Q: A phenylalanine in a loop of the target, a DUF742 domain-containing protein from Pseudomonas, lies among several side chains of a designed nanobody. How do the two proteins meet there?

The target sequence is: MSHEHQRIDLAILRIVRRLCSSRPRKLTFGQIYIELVRACTSLPAIPVCVTTVDTMVREGLLTSAKVLEPDLSFPYTQHLISGLTEIGAASLADQRVTCSR

The starting binder is: QVQLQESGGGLVQPGGSLRLSCAASGFTLDNFYMSWVRQAPGEGREWVSGIFIEVGQKDYADSVKGRFTIARDNVKNTLYLLMDSLKSDDTAVYYCAKILGSSDEEENGFSTSWGQGTQVTVSS

The two are predicted to dock like this:
């Protein structure tokens, strides 16, 4: 894992908090990724970003309402993200860093 | 209603180039992930490239990196695949696909629409 992967973790946490704060909702990877591109001046390739979200679910930082299997038109596992876990929220409160370097 | 029409395929020699087009009707190219998928004779379908239309970020299968370029023209409502340095292994029917995976809450975030395909044959 690179340092960029960890910084993207914080940006993802911030985006998920922002997008889910106004009402309950489930976020696709595409919705998160569009916000990452807008927020970060240097962003890893799409496979790294989608894998980071999957890793964050497995590490207990993000709540996944559903796993979406890879298919022929989008070859990556993604999640419908419903929010931050308590650990995810605590990680964000501890740090205020964007993707920018 | 969403409709996709591929064109631009043909017969080329190894090392040659082609530009595939995917004309879209029934929607505007925005807020979607679109992709190119190919199927070689006797093979399953293989994802080739995709693009998040709204932000222009692109992705490629390892087998085509550096040789293929995905691009969009929102004025013409058309997705392109620019194919250079073609090899016999690139022989396939090429399809474009549209995914509604950017929708807010849909369980079928990957409700896929497909075109009819366009044949690319790379032969010496």
């Amino acid at each position: 894992m690179s340092h960029e992967h960890q910084r993207i973790d914080l940006a993802i946490l911030r985006i998920v908090r922002r997008l889910c704060s106004s009402r309950p909702r489930k976020l696709t990877f595409g919705q998160i990724y569009i916000e990452l591109v807008r927020a970060c001046t240097s962003l890893p390739a799409i496979p790294v970003c989608v894998t980071t979200v999957d890793t964050m679910v497995r590490e207990g930082l993000l709540t996944s309402a559903k796993v979406l299997e890879p298919d022929l038109s989008f070859p990556y596992t993604q999640h419908l993200i419903s929010g931050l876990t308590e650990i995810g929220a605590a990680s964000l409160a501890d740090q205020r860093v964007t993707c920018s370097r | 209603q969403v409709q996709l029409q591929e064109s631009g395929g043909g017969l080329v020699q190894p090392g040659g180039s082609l530009r595939l087009s995917c004309a879209a009707s029934g929607f505007t190219l925005d807020n979607f992930y679109m992709s190119w998928v190919r199927q070689a004779p006797g093979e399953g379908r293989e994802w080739v490239s995709g693009i998040f239309i709204e932000v222009g970020q692109k992705d490629y299968a390892d087998s085509v990196k550096g040789r293929f370029t995905i691009a969009r023209d929102n004025v013409k409502n058309t997705l392109y695949l620019l194919m250079d340095s073609l090899k016999s292994d690139d022989t396939a029917v090429y399809y474009c696909a549209k995914i509604l995976g950017s929708s807010d809450e849909e369980e079928n975030g990957f409700s896929t629409s497909w075109g009819q395909g366009t044949q690319v044959t790379v032969s010496s």

A: All structures and outcomes here are computed, and none rests on a binding measurement. With each chain numbered sequentially, not by an antibody scheme, that phenylalanine is F74. Binder Y33 in CDR1, F52 in CDR2 and I99 in CDR3 gather around it, while framework residues R45, W47 and W114 cover the neighboring target L72, S73 and P75. CDR2 also lies along a target helix, where binder E54 forms a salt bridge with R38.

Q: What does D59E, in CDR2, do in the first trial?

A: It is predicted to diminish binding. Binder D59 hydrogen-bonds to target Y76, whereas the glutamate variant cannot be placed reliably. The charge is the same, so side-chain length may matter.

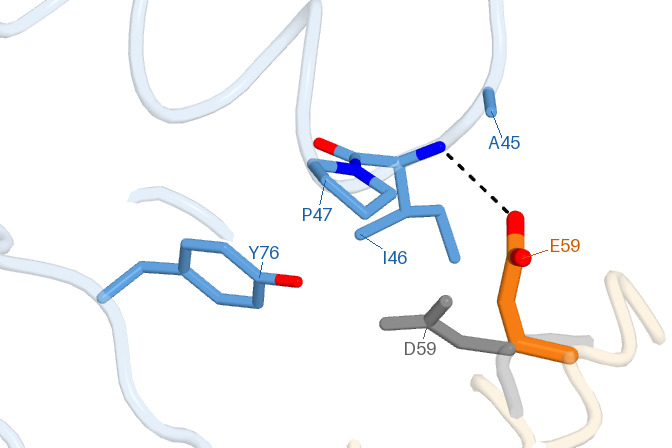
D59E near target I46, P47 and Y76, with the old side chain gray, the new one orange and target residues blue. In every panel, a dashed line is a polar contact in that particular model; the discussion ignores those that don't recur across predictions.

Q: And E106F, in CDR3?

A: Predicted binding diminishes. Binder E106 only grazes target L80, and phenylalanine leaves the binding arrangement uncertain. So faint an original contact does not explain the loss.

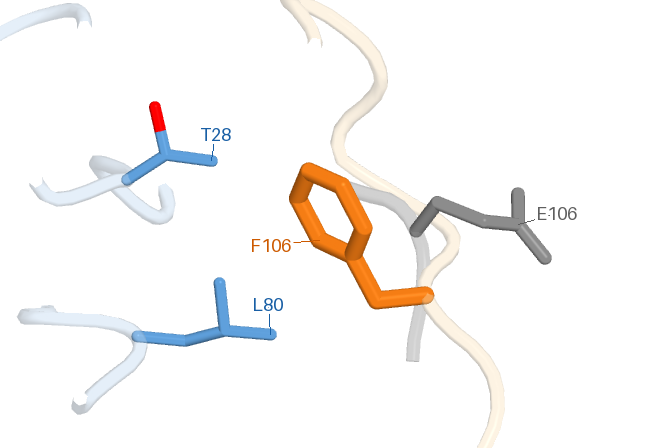
E106F beside target T28 and L80.

Q: How does Y33I fare in the binder's CDR1?

A: This substitution is expected to diminish binding. The tyrosine rests against target F74, and no trustworthy complex emerges with isoleucine. A branched aliphatic group may be a poor substitute for a broad, largely nonpolar ring.

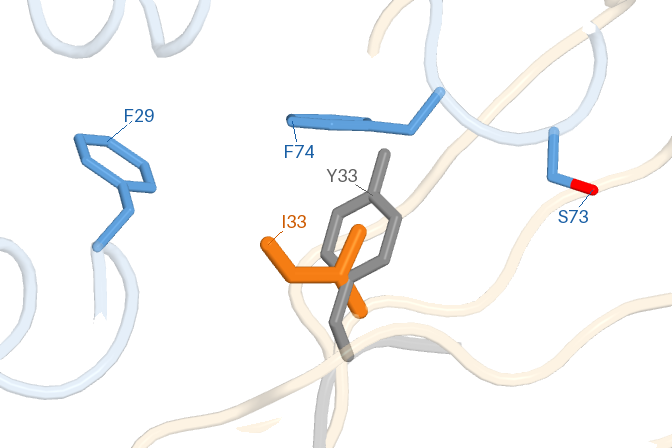
Binder Y33I with target F29, S73 and F74.

Q: What about D104E, in CDR3?

A: Binding is predicted to stay about the same. Binder D104 forms a salt bridge with target R25, while glutamate finds no lasting partner. That bridge probably contributes little.

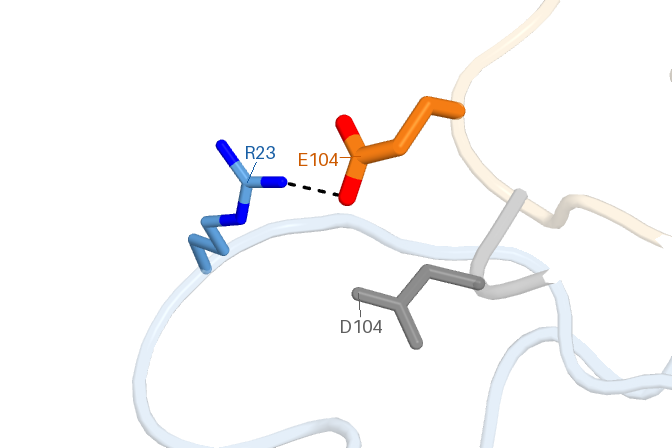
D104E near target R23, with the old binder overlaid on the new pose.

Q: What follows from S102D, in the same loop?

A: It leaves predicted binding essentially unchanged. Serine brushes target T28 and Q31, and aspartate brushes only T28. Binder V37 gains contact with target L72, without evident benefit.

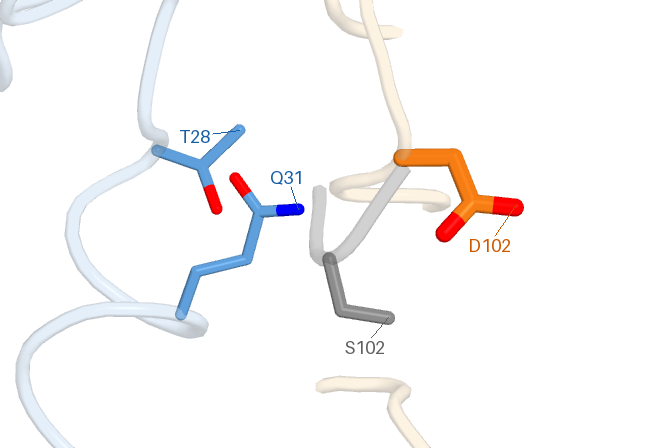
S102D alongside target T28 and Q31.

Q: How does E106Q turn out?

A: Predicted binding holds level. The glancing contact with target L80 disappears, and nothing steady replaces it. The negative charge seems dispensable, though the phenylalanine result suggests that a polar residue suits this position better than a bulky hydrophobic one.

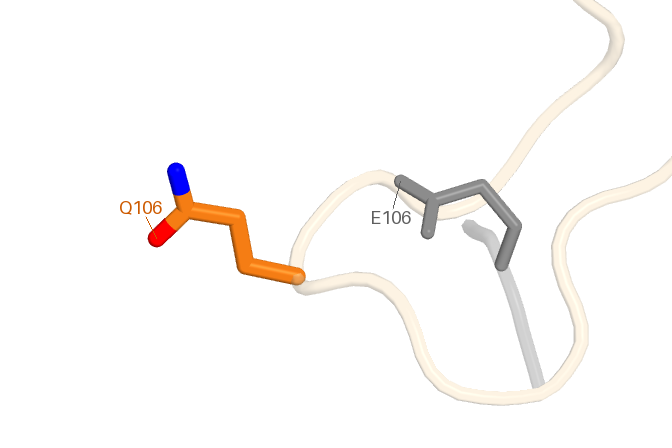
E106Q, with the old binder superimposed on the new pose.

Q: What happens with K58L, in CDR2?

A: It is predicted to diminish binding sharply. Binder K58 only skims target I46, yet the leucine variant has no dependable placement. The contacts do not account for so large an effect. The starting design remains the running best.

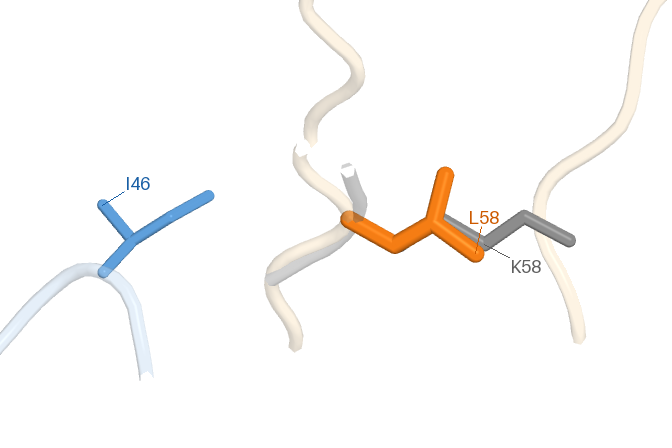
K58L near target I46, with the variant overlaid on the earlier design's pose.

Q: And binder Y33L?

A: Leucine, too, is predicted to diminish binding. Where tyrosine leans on target F74, this variant yields no convincing arrangement. Both aliphatic replacements fall short, suggesting that hydrophobicity alone is insufficient here.

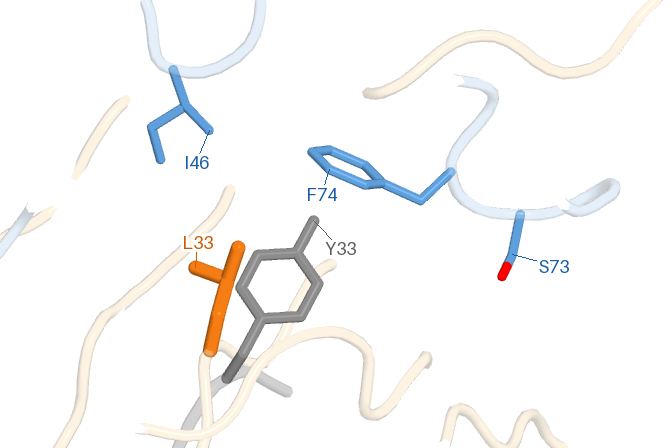
Binder Y33L with target I46, S73 and F74.

Q: What does I99V do in CDR3?

A: It is predicted to boost binding, and the variant becomes the running best. Isoleucine contacts target S73 and F74, while valine, one carbon smaller, keeps only S73. Trimming it may ease crowding around the target loop, though the contacts alone do not show that.

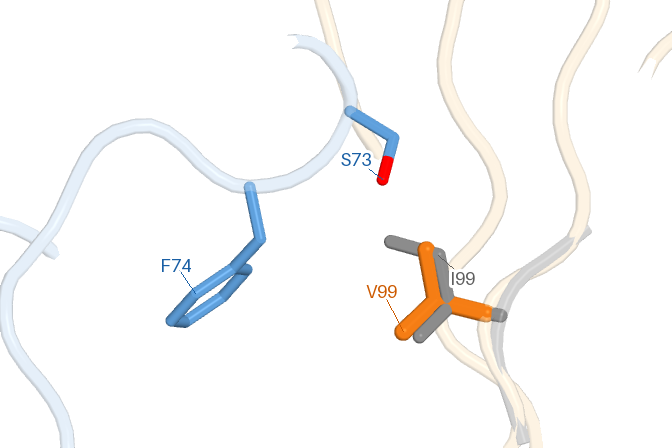
I99V next to target S73 and F74.

Q: With V99 in place, what comes of G101Y?

A: A boost in binding is predicted, so Y101 is carried forward too. In the running best, binder G101 scarcely reaches target T28 and Q31. Tyrosine settles against both, as well as G30 and I34. Its ring plausibly covers helix surface that glycine, lacking a side chain, leaves open.

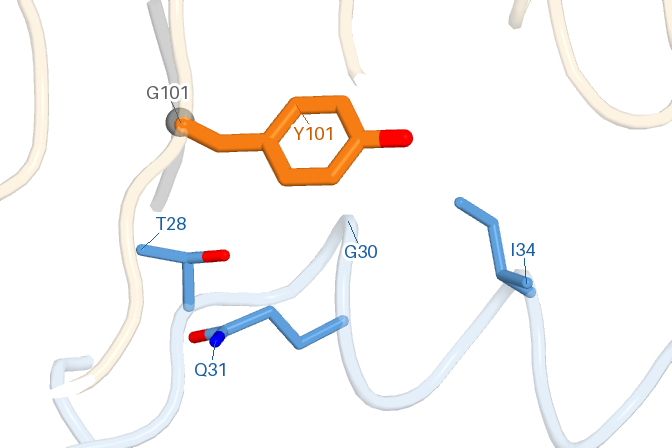
G101Y with target T28, G30, Q31 and I34.

Q: And S103D, two residues along?

A: That is expected to diminish binding. Serine's hydrogen bond to target Q31 gives way to a salt bridge with target R25. An ion pair need not be an upgrade, and this one may not repay the cost of shedding water and losing the hydrogen bond.

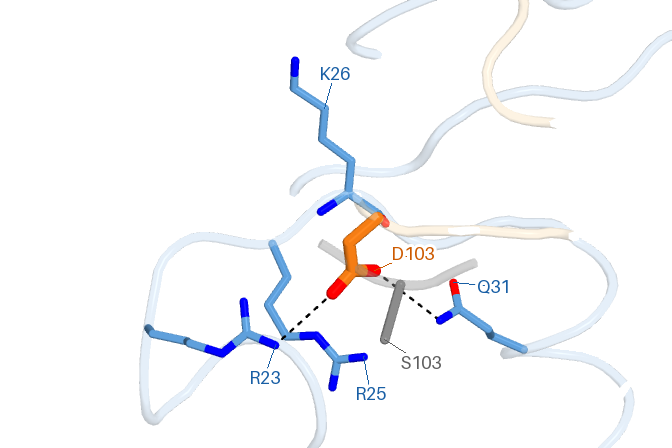
S103D among target R23, R25, K26 and Q31.

Q: What is the effect of T112L, in CDR3?

A: Predicted binding diminishes greatly. In the running best, binder T112 hydrogen-bonds to target S73, which leucine hardly meets. Binder W47 gains packing against S73, but W114 loses it, and binder F110 parts from target F74. The small hydroxyl-bearing side chain may help seat this whole loop.

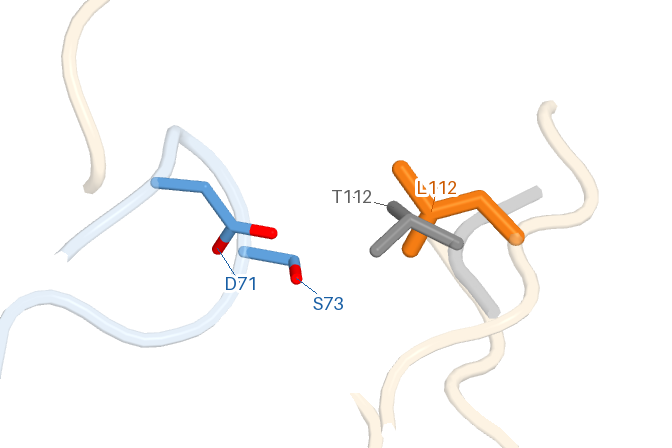
T112L near target D71 and S73.

Q: How about binder Y33F?

A: It is predicted to boost binding and joins V99 and Y101 in the running best. The ring still lies against target F74. Elsewhere, binder S35 gains packing with target S73, while binder Y101 loses its packing with target T28. Since only a hydroxyl is removed, this spot seems to prefer a fully nonpolar ring.

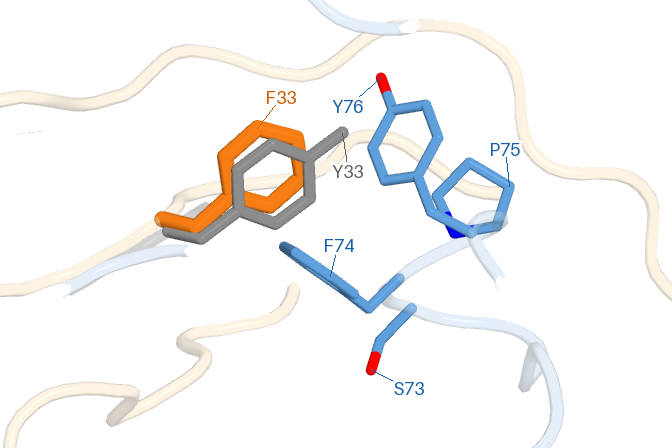
Binder Y33F beside target S73, F74, P75 and Y76.

Q: What does the trial of F110R, in CDR3, show?

A: Binding is predicted to diminish steeply. Phenylalanine nestles against target L68, F74 and Q78. Arginine retains only L68 of these, adding packing and a salt bridge with target D71 and a hydrogen bond to the backbone of E69. Binder Y101 trades its contacts with target T28 and G30 for L68 and Q78, and binder F52 loses target I34. The new polar bonds apparently cannot make up for the disturbed aromatic packing.

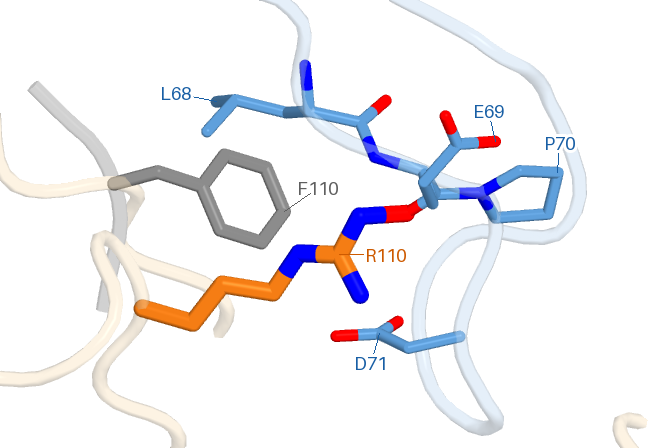
F110R near target L68, E69 and D71, with the old binder overlaid on the new pose.

Q: And Q57A, in CDR2?

A: Little change in binding is predicted, and the running best keeps Q57. Glutamine lies against target Y33 and V37, while alanine reaches only Y33. The longer side chain appears to add little.

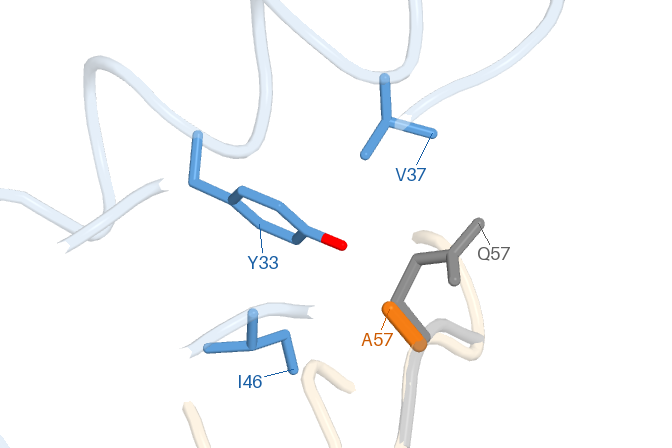
Q57A with target Y33, V37 and I46.

Q: What happens with Y101F?

A: This substitution is predicted to diminish binding. Binder Y101 contacts target G30, Q31 and I34 and makes a backbone hydrogen bond with T28. Phenylalanine instead rests on T28, G30 and F74, without that bond. Binder F52 also loses target F29, and binder V55 loses I34. The hydroxyl may help orient the ring along the helix, although the lost bond is a backbone one.

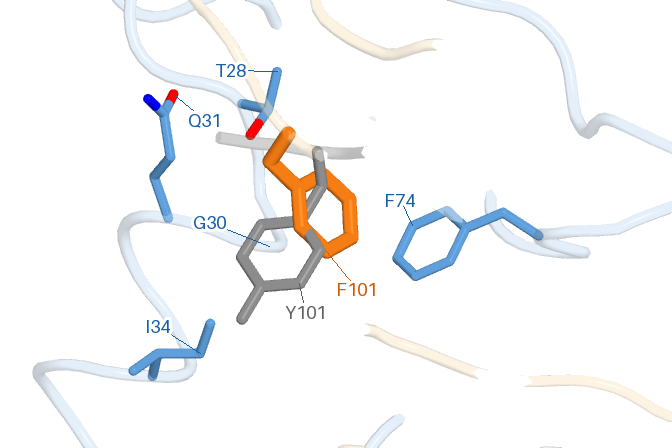
Y101F among target T28, G30, Q31, I34 and F74.

Q: How does D59K compare?

A: It is expected to diminish binding severely. Binder D59 now touches target P47 as well as hydrogen-bonding to Y76, and the lysine variant has no reliable fit. Together with D59E, this suggests a need for a short side chain, probably an acidic one.

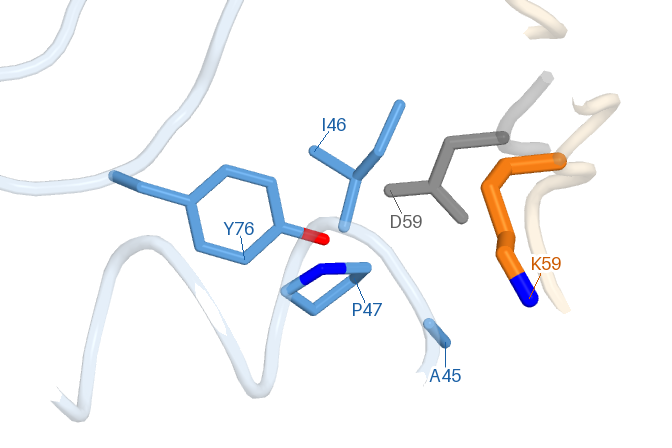
D59K near target I46, P47 and Y76.

Q: And binder F33H?

A: Histidine diminishes predicted binding by a wide margin. It still contacts target F74, but binder F52, Q57 and V99 lose target I34, V37 and S73, respectively, while binder Y101 regains packing with T28. A smaller, more polar ring may unsettle the wider interface.

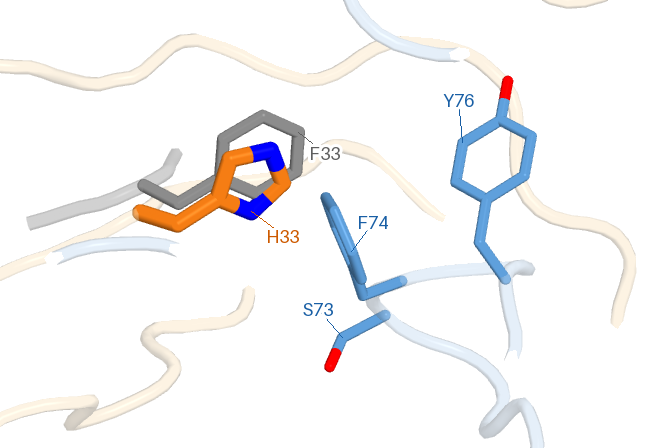
Binder F33H beside target S73, F74 and Y76.

Q: Which design comes out best overall?

A: The one carrying Y33F/I99V/G101Y. Together these substitutions are predicted to boost binding greatly over the start, and the interface is modelled with confidence.

Its sequence is: QVQLQESGGGLVQPGGSLRLSCAASGFTLDNFFMSWVRQAPGEGREWVSGIFIEVGQKDYADSVKGRFTIARDNVKNTLYLLMDSLKSDDTAVYYCAKVLYSSDEEENGFSTSWGQGTQVTVSS

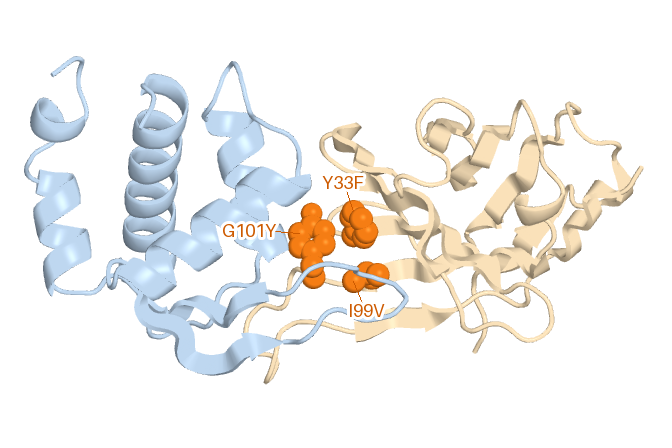
The whole final complex, with the target pale blue, the binder pale orange and the Y33F/I99V/G101Y side chains as orange spheres.

Q: What does this target want from a binder?

A: The predictions favor nonpolar rings around target F74, supplied by binder F33, F52 and F110, with a compact valine nearby at 99. Along the target helix they favor tyrosine at binder position 101 over either glycine or phenylalanine. They also favor short hydrogen-bonding side chains, with binder D59 meeting target Y76 and binder T112 meeting target S73. Binder S35, R45, W47 and W114 line the target loop, and E54 and V55 meet the helix, though no trial tests them.

The predictions disfavor aliphatic residues or histidine at binder position 33, longer charged residues at 59, arginine at 110 and aspartate at 103. They also argue against leucine at 58 or 112 and phenylalanine at 106, so added hydrophobic bulk seems useful only where the target offers a surface that fits it.